# Reading the interface between an antibody Fv and DsrH

The binder covers a patch of helices and loops on the sulfur relay protein DsrH from Thalassotalea. A structure prediction model supplies all structures and binding outcomes here; none comes from an assay.

Target: MSTLHLIRGSALNNNFDHYQSLVSVDDDVILMDDGCYNVNILWLATLSTNRIFVVTEHMQARGLTVPEGVMEITAKQLPKQLFKHTNNITWT

Starting binder: VH: QVQLVQSGAEVKKPGSSVKVSCKASGGSFRLNAIGWVRQAPGQGLEWVGSVFPLFDRTNYARKFQGRVTITADKSSNIAYMELTSLRFEDTAVYYCARWLIVTGYNKNDPSDQTKAVWGQGTTVTVSS VL: QSALTQPPSASGSPGQSVTISCTGTYNDGTRIVATSWYQQHAGKVPKLMIFEAKYRPSGVPDRFSGSKSGNTASLTVSGLQAEDEADYYCSSLALGLREIVFGGGTKLTVL

In silico complex, binder last:
Amino acid sequence: MSTLHLIRGSALNNNFDHYQSLVSVDDDVILMDDGCYNVNILWLATLSTNRIFVVTEHMQARGLTVPEGVMEITAKQLPKQLFKHTNNITWT
Amino acid sequence: QVQLVQSGAEVKKPGSSVKVSCKASGGSFRLNAIGWVRQAPGQGLEWVGSVFPLFDRTNYARKFQGRVTITADKSSNIAYMELTSLRFEDTAVYYCARWLIVTGYNKNDPSDQTKAVWGQGTTVTVSS
Amino acid sequence: QSALTQPPSASGSPGQSVTISCTGTYNDGTRIVATSWYQQHAGKVPKLMIFEAKYRPSGVPDRFSGSKSGNTASLTVSGLQAEDEADYYCSSLALGLREIVFGGGTKLTVL
């Protein structure tokens, strides 16, 4: 059983402490919308999963570069990701 | 002009503990990882651990797990590294570094690449 | 033994180019990512020269360049100058191990 974690906002404006401990090795994490500003491979590597994704269009809109170790998905691919997991959590 | 200013040199006996401080001036820890790296005399650089104040997370090198505690006080912009059960091999210069490895940057903000900075170092000597 | 292998020394004459390698050697398929290069003059604190394998921070001369292929990163110093004589360290995140690792360092001598 696995969880999809959707991060849609910046940690500057949100407290993510509770959510970080919920990430397990089989989970996927997607940074999208203003959640893309959280892209930091040092922090992301502290999570229990290596399956970290960013939404390509949202990164491009913000001028953000994608670091090595982070995967890209398109906005069209998001619904398919949602169906891969038994539940999802949006970090707000 | 961001600076990291560390506490002064320490002489410690084996088995004791040391706590080194690192204060940021001209900027905030809030947006940055603070890493601790040591260098024994005549040796290379060795990572001890890091704190991510924005995310309230820490990460330690396995070699130091159980002996090291790294914390940050966001309100005072001071990070701390405490190393316990000191050995002669722990004699080194201990550096704090802001944004030890810089990953991902904003192409629209060129100043984003200039956030990496090292403190002046704190010499810790373990001697009986 | 460092998990990032660098040559212990390198040398070149003024005006030449020198390349320093940094190779991650992991049997378990661990990837190194976020490779950085640091310059350290004798008695000085380290200075970031390259991040994310290939980007220069503001204020670093463009004669310093970096690249990475697989688990091998390279730092190239072109147009060598006397002030380039220093120790150079690579560092990377060992992604699956959640550790920052440093290479053993390379002493660059300008002849």

H: and L: mark the binder's heavy and light chains, each numbered sequentially rather than by an antibody scheme. Target residues have no prefix. Initially, CDR-H2 covers A11, L12 and W43, CDR-H3 runs along G63 to P67, and the light chain meets I41, L42, A45 and E68.

## Design 1: H: N to P at position 59, H: T to S at position 103, L: A to S at position 34

Q: H:N59 (CDR-H2) grazes T46. H:T103 (CDR-H3) hydrogen-bonds to the I41 backbone and rests on I41 and P67. L:A34 (CDR-L1) brushes I41 and E68. Would this variant be predicted to bind less well than the starting design?

A: No, it is predicted to bind better and becomes the running best. H:P59 has no steady contact, H:S103 rests on P67, and L:S34 brushes E68. These sparser contacts do not explain the gain, and no single mutation can take the credit.

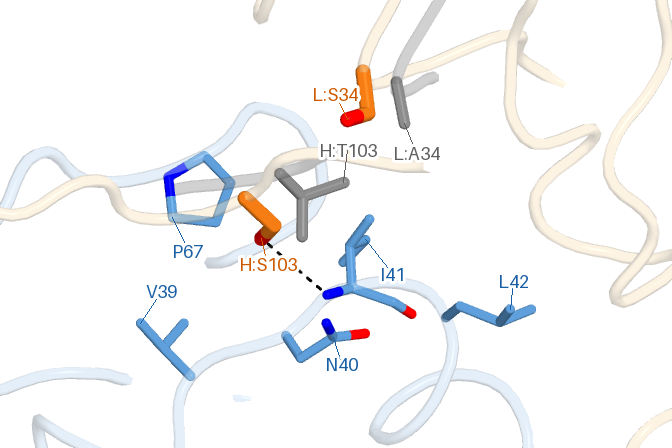
T to S at H:103 and A to S at L:34 near I41, L42 and P67, with old side chains gray, new ones orange and target residues blue. Here and below, any dashes link polar atoms that lie close in one sampled model; a bond that most other predictions lack is treated as absent in the text.

## Design 2: L: L to D at position 95

Q: L:L95 (CDR-L3) has no steady contact in the running best. Does this mutation cost any predicted binding?

A: Yes, a great deal, so leucine stays. The model finds no confident pose. A carboxylate may be unwelcome so near the nonpolar I41.

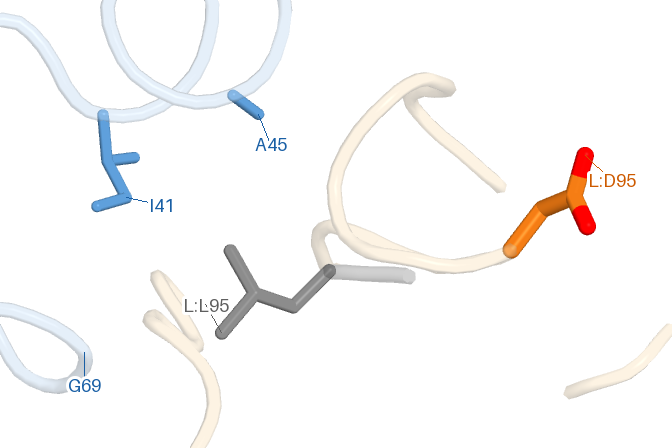
L to D at L:95, overlaid on the earlier pose beside I41, A45 and G69.

## Design 3: H: S to I at position 103

Q: H:S103 rests on P67. Is isoleucine likely to strengthen predicted binding?

A: No, it probably weakens it, and serine stays. H:I103 reaches L42 as well as P67, but the pose shifts, suggesting too little room for the larger side chain.

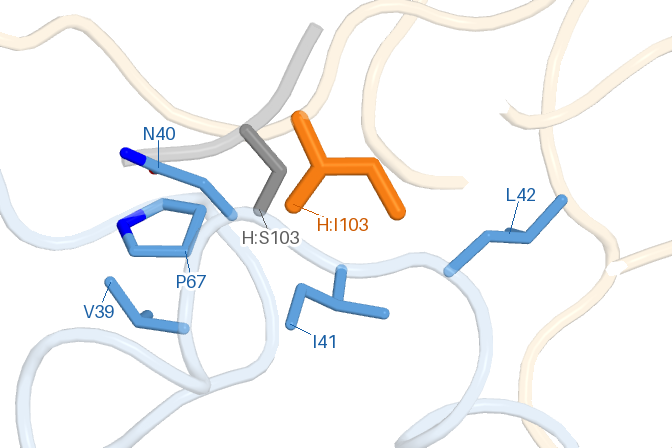
S to I at H:103, with N40, I41, L42 and P67.

## Design 4: L: E to T at position 52

Q: L:E52 (CDR-L2) only skims P67 and E68. Does threonine leave predicted binding better or worse than the running best?

A: Far worse, so glutamate stays. No confident pose emerges. Such faint contacts cannot explain the loss; glutamate may instead support the binder's own loops.

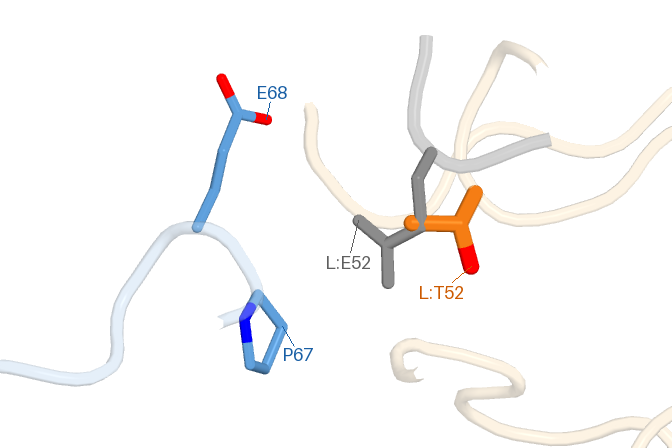
E to T at L:52, beside P67 and E68.

## Design 5: L: L to F at position 93

Q: L:L93 (CDR-L3) makes no steady contact. Could phenylalanine boost predicted affinity?

A: No, it likely stays level, and the running best stands. L:F93 lies against I41, L42 and A45, and L:R98 gains a hydrogen bond to N50, while H:K107 loses its packing against G63. This nonpolar patch seems to accept a ring without rewarding it.

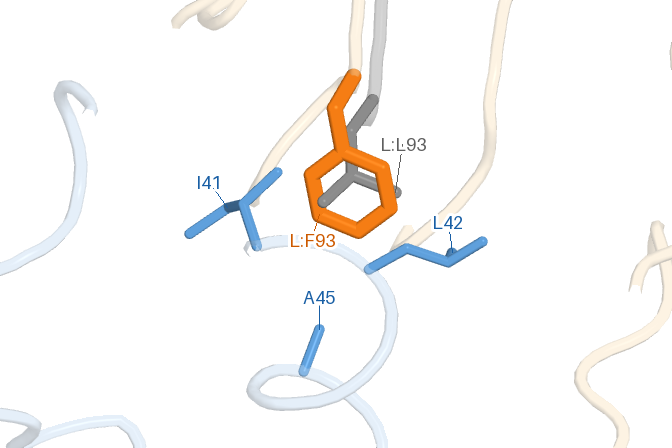
L to F at L:93, with I41, L42 and A45.

## Design 6: H: K to H at position 107, L: E to V at position 52, L: L to F at position 93

Q: H:K107 (CDR-H3) shares a backbone hydrogen bond with G63 and leans on G63 and T65. L:E52 skims P67 and E68, and L:L93 lacks steady contact. Would this variant be expected to bind less well than the running best?

A: Yes, far less well, and it is dropped. It has no confident pose. Phenylalanine alone is tolerated, so losing L:E52 again is a plausible cause, though the histidine may contribute.

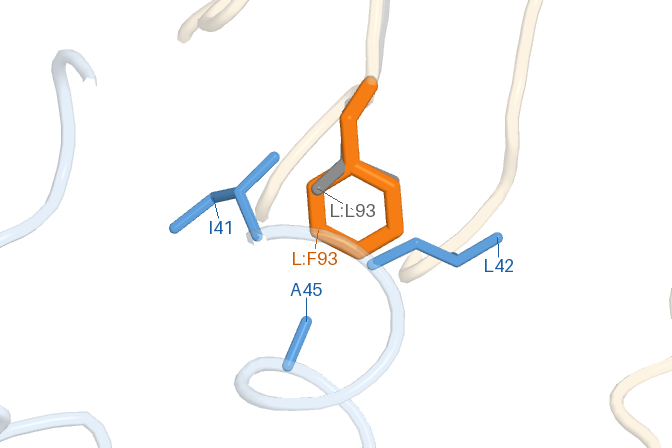
L to F at L:93, overlaid on the earlier pose beside I41, L42 and A45.

## Design 7: H: R to D at position 30

Q: H:R30 (CDR-H1) has no steady contact. Does reversing its charge cost any predicted binding?

A: No, predicted binding improves, making this the running best. H:D30 grazes L12, and L:Y55 settles against T65. No salt bridge appears, so any benefit of the charge is probably indirect.

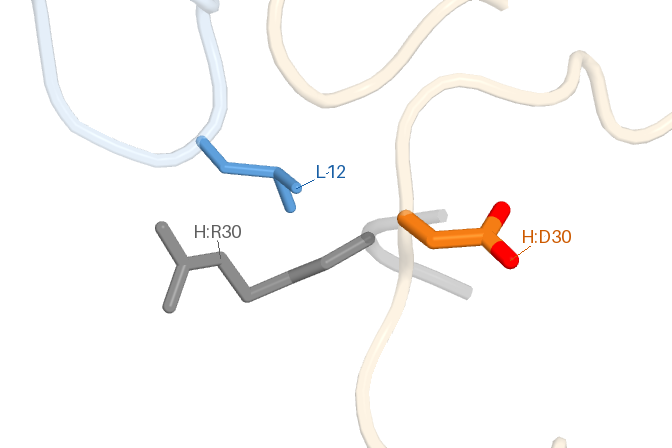
R to D at H:30, beside L12.

## Design 8: H: W to P at position 99

Q: H:W99, at the base of CDR-H3, makes no steady contact. Is proline likely to strengthen predicted binding?

A: Yes, likely, and this becomes the running best. H:P99 has no steady contact either, but H:R57 trades a hydrogen bond to Q20 for packing and hydrogen bonds with T46, while L:Y55 eases off T65. Proline restricts the backbone and may hold the loop in a helpful shape.

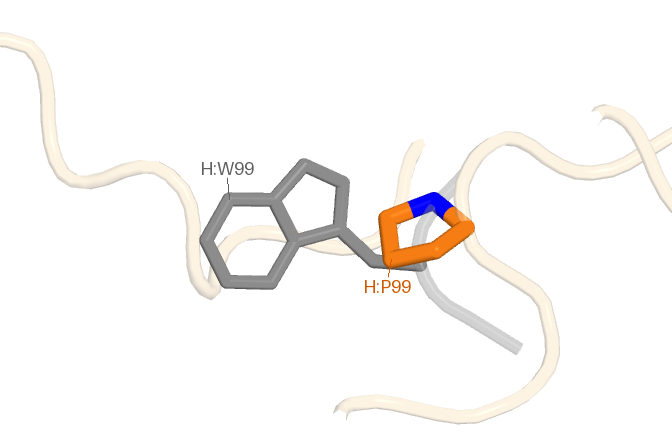
W to P at H:99, with no target residue close enough to draw.

## Design 9: H: P to N at position 59, H: N to Y at position 106, L: Y to H at position 55

Q: H:P59 now rests on L42 and T46, H:N106 (CDR-H3) meets L64, and L:Y55 (CDR-L2) grazes T65. Do these mutations leave predicted binding better or worse than the running best?

A: Far worse, and none is kept. H:Y106 reaches Y37 as well as L64, but H:N59 only grazes T46 and L:H55 has no steady contact. Losing proline's nonpolar packing may matter, though the mutations cannot be separated.

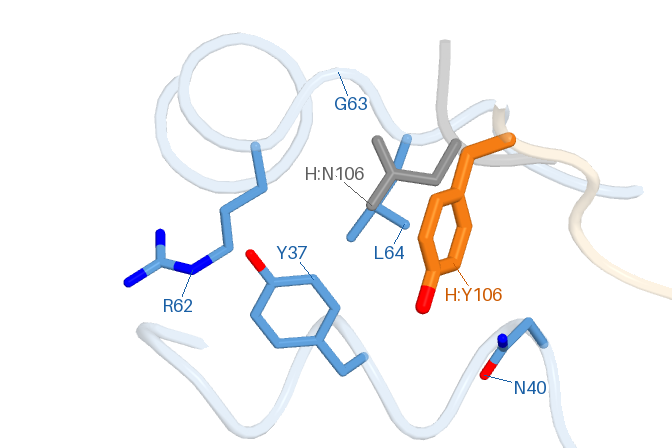
N to Y at H:106, with Y37, G63 and L64.

## Design 10: H: F to Y at position 52

Q: H:F52 (CDR-H2) nestles against N40, L42 and W43. Could tyrosine boost predicted affinity?

A: No, it likely reduces it sharply, so phenylalanine stays. H:Y52 keeps L42 and W43 but swaps N40 for T46, while H:R57 loses a hydrogen bond to T46 and H:P59 leaves L42. The added hydroxyl may crowd this largely nonpolar site.

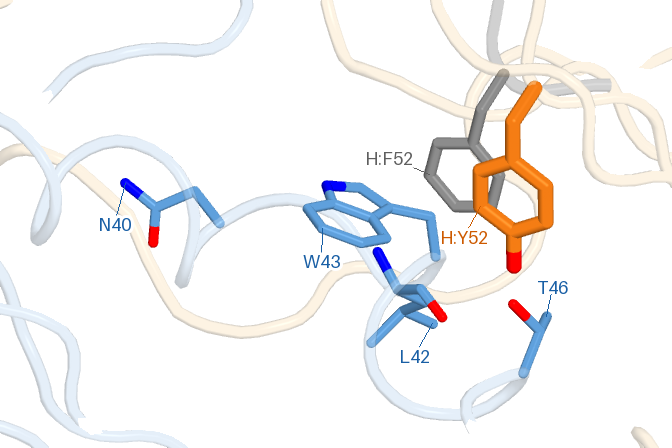
F to Y at H:52, with N40, L42, W43 and T46.

## Design 11: L: V to Y at position 33

Q: L:V33 (CDR-L1) sits against E68. Would the tyrosine variant be predicted to bind less well than the running best?

A: Yes, much less well, so valine stays. L:Y33 still meets E68, but H:R57 loses packing and a hydrogen bond with T46, and H:S103 leaves N40. The bulky ring may nudge the heavy chain out of place.

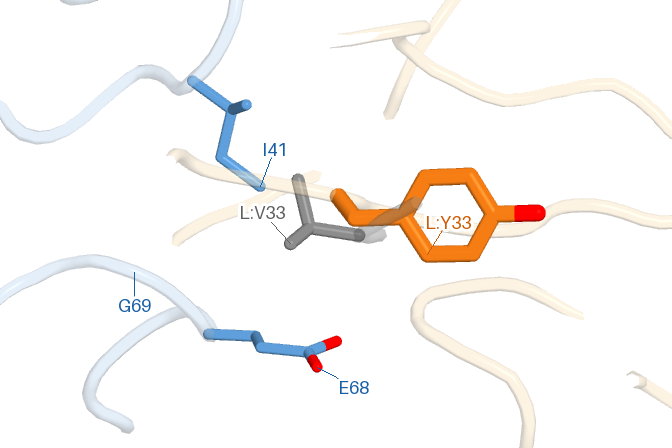
V to Y at L:33, with I41, E68 and G69.

## Design 12: H: F to I at position 52

Q: H:F52 contacts N40, L42 and W43. Does isoleucine cost any predicted binding?

A: Yes, binding is predicted to fall, and the mutation is dropped. H:I52 keeps L42 and W43 but misses N40, and H:L31 loses A11 and Y37. Being nonpolar seems insufficient; the flat ring probably fills the site better.

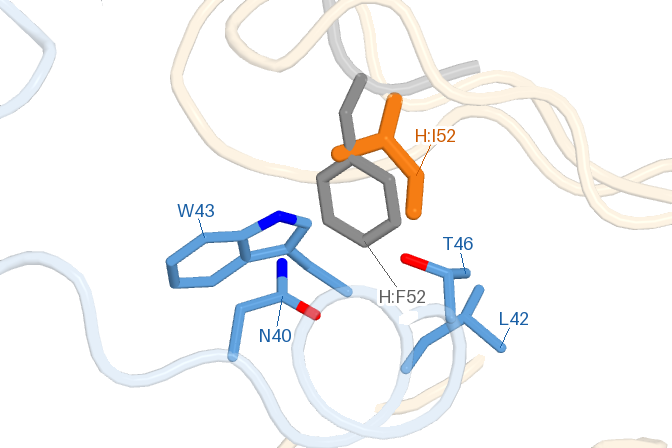
F to I at H:52, with N40, L42, W43 and T46.

## Design 13: H: K to Q at position 107

Q: H:K107 leans on G63 and shares a backbone hydrogen bond with it. Is glutamine likely to strengthen predicted binding?

A: No, it is probably neutral, and lysine stays. H:Q107 keeps that bond and leans on T65 instead, suggesting that the backbone matters more than the charge.

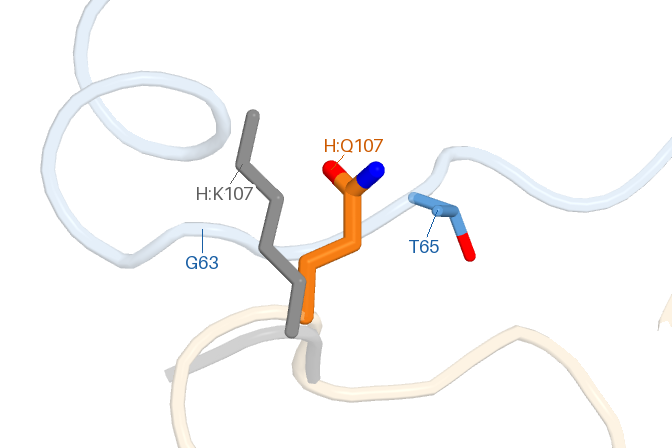
K to Q at H:107, beside G63 and T65.

## Design 14: H: F to W at position 52, H: L to I at position 54, L: E to K at position 52

Q: H:F52 contacts N40, L42 and W43, H:L54 (CDR-H2) covers A11 and L12, and L:E52 skims P67 and E68. Do these mutations leave predicted binding better or worse than the running best?

A: Far worse, and all are discarded. The model cannot place the binder confidently. H:F52 and L:E52 are each sensitive to replacement alone, so either could be responsible; the isoleucine's effect is unknown.

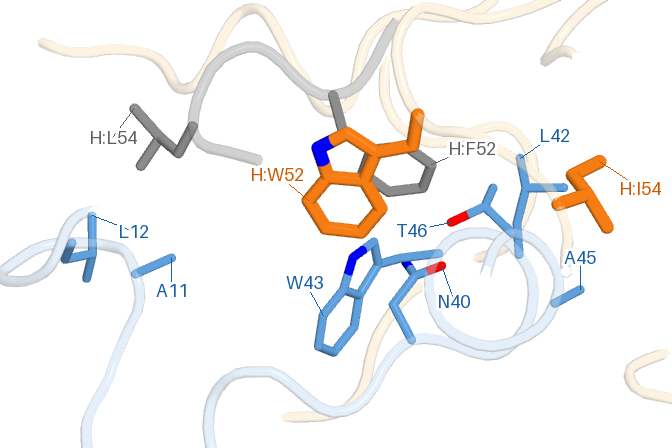
F to W at H:52 and L to I at H:54, overlaid on the earlier pose near A11, L12, L42 and W43.

## Design 15: L: S to H at position 34

Q: L:S34 just brushes I41. Could histidine boost predicted affinity?

A: No, it likely reduces it greatly, so serine stays. L:H34 reaches L42 and P67, but the heavy chain's contacts rearrange: H:F55 gains I41, H:L31 loses A11 and Y37, and H:F52 loses N40. The ring probably needs more room than the site offers.

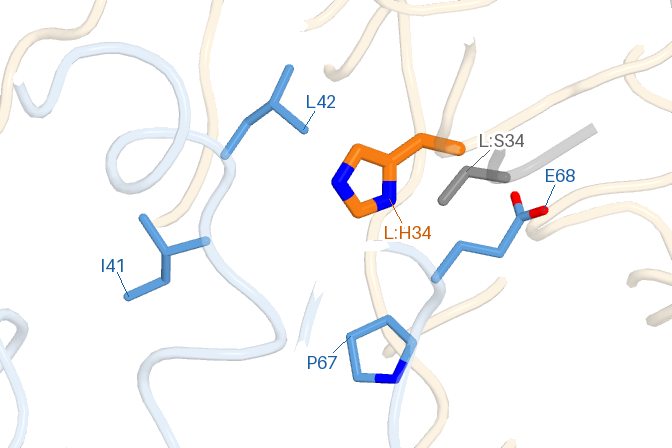
S to H at L:34, with I41, L42, P67 and E68.

## What DsrH wants from a binder

Design 8 is the best overall, with a confident modelled interface and far better predicted binding than the start. It carries H:D30, H:P59, H:P99, H:S103 and L:S34.

Final binder: VH: QVQLVQSGAEVKKPGSSVKVSCKASGGSFDLNAIGWVRQAPGQGLEWVGSVFPLFDRTPYARKFQGRVTITADKSSNIAYMELTSLRFEDTAVYYCARPLIVSGYNKNDPSDQTKAVWGQGTTVTVSS VL: QSALTQPPSASGSPGQSVTISCTGTYNDGTRIVSTSWYQQHAGKVPKLMIFEAKYRPSGVPDRFSGSKSGNTASLTVSGLQAEDEADYYCSSLALGLREIVFGGGTKLTVL

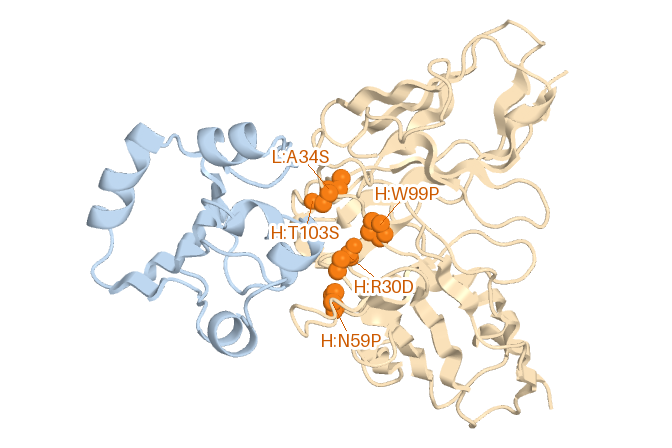
The final complex, with the target pale blue, the binder pale orange and side chains that differ from the start as orange spheres.

The predictions favor nonpolar cover for two patches: H:L31, H:L54 and H:F55 around A11 and L12, and H:F52, H:P59, L:L93, L:L95 and L:I100 across I41, L42 and W43. Phenylalanine is the best residue tried at H:52, while L:93 accepts leucine or phenylalanine.

Polar contacts complete the modelled interface. H:R57 hydrogen-bonds to T46, L:R98 to the A45 and L47 backbone, and L:R31 and L:K68 form salt bridges with E68. H:Y105 and H:K107 pair backbone to backbone with T65 and G63, and glutamine also serves at H:107.

The predictions also favor H:D30, H:P99 and L:E52, despite their scant target contact, and small side chains at H:103, L:33 and L:34. They argue against bulk at those three positions, aspartate at L:95, and assuming that a side chain touching more of the target will bind it better.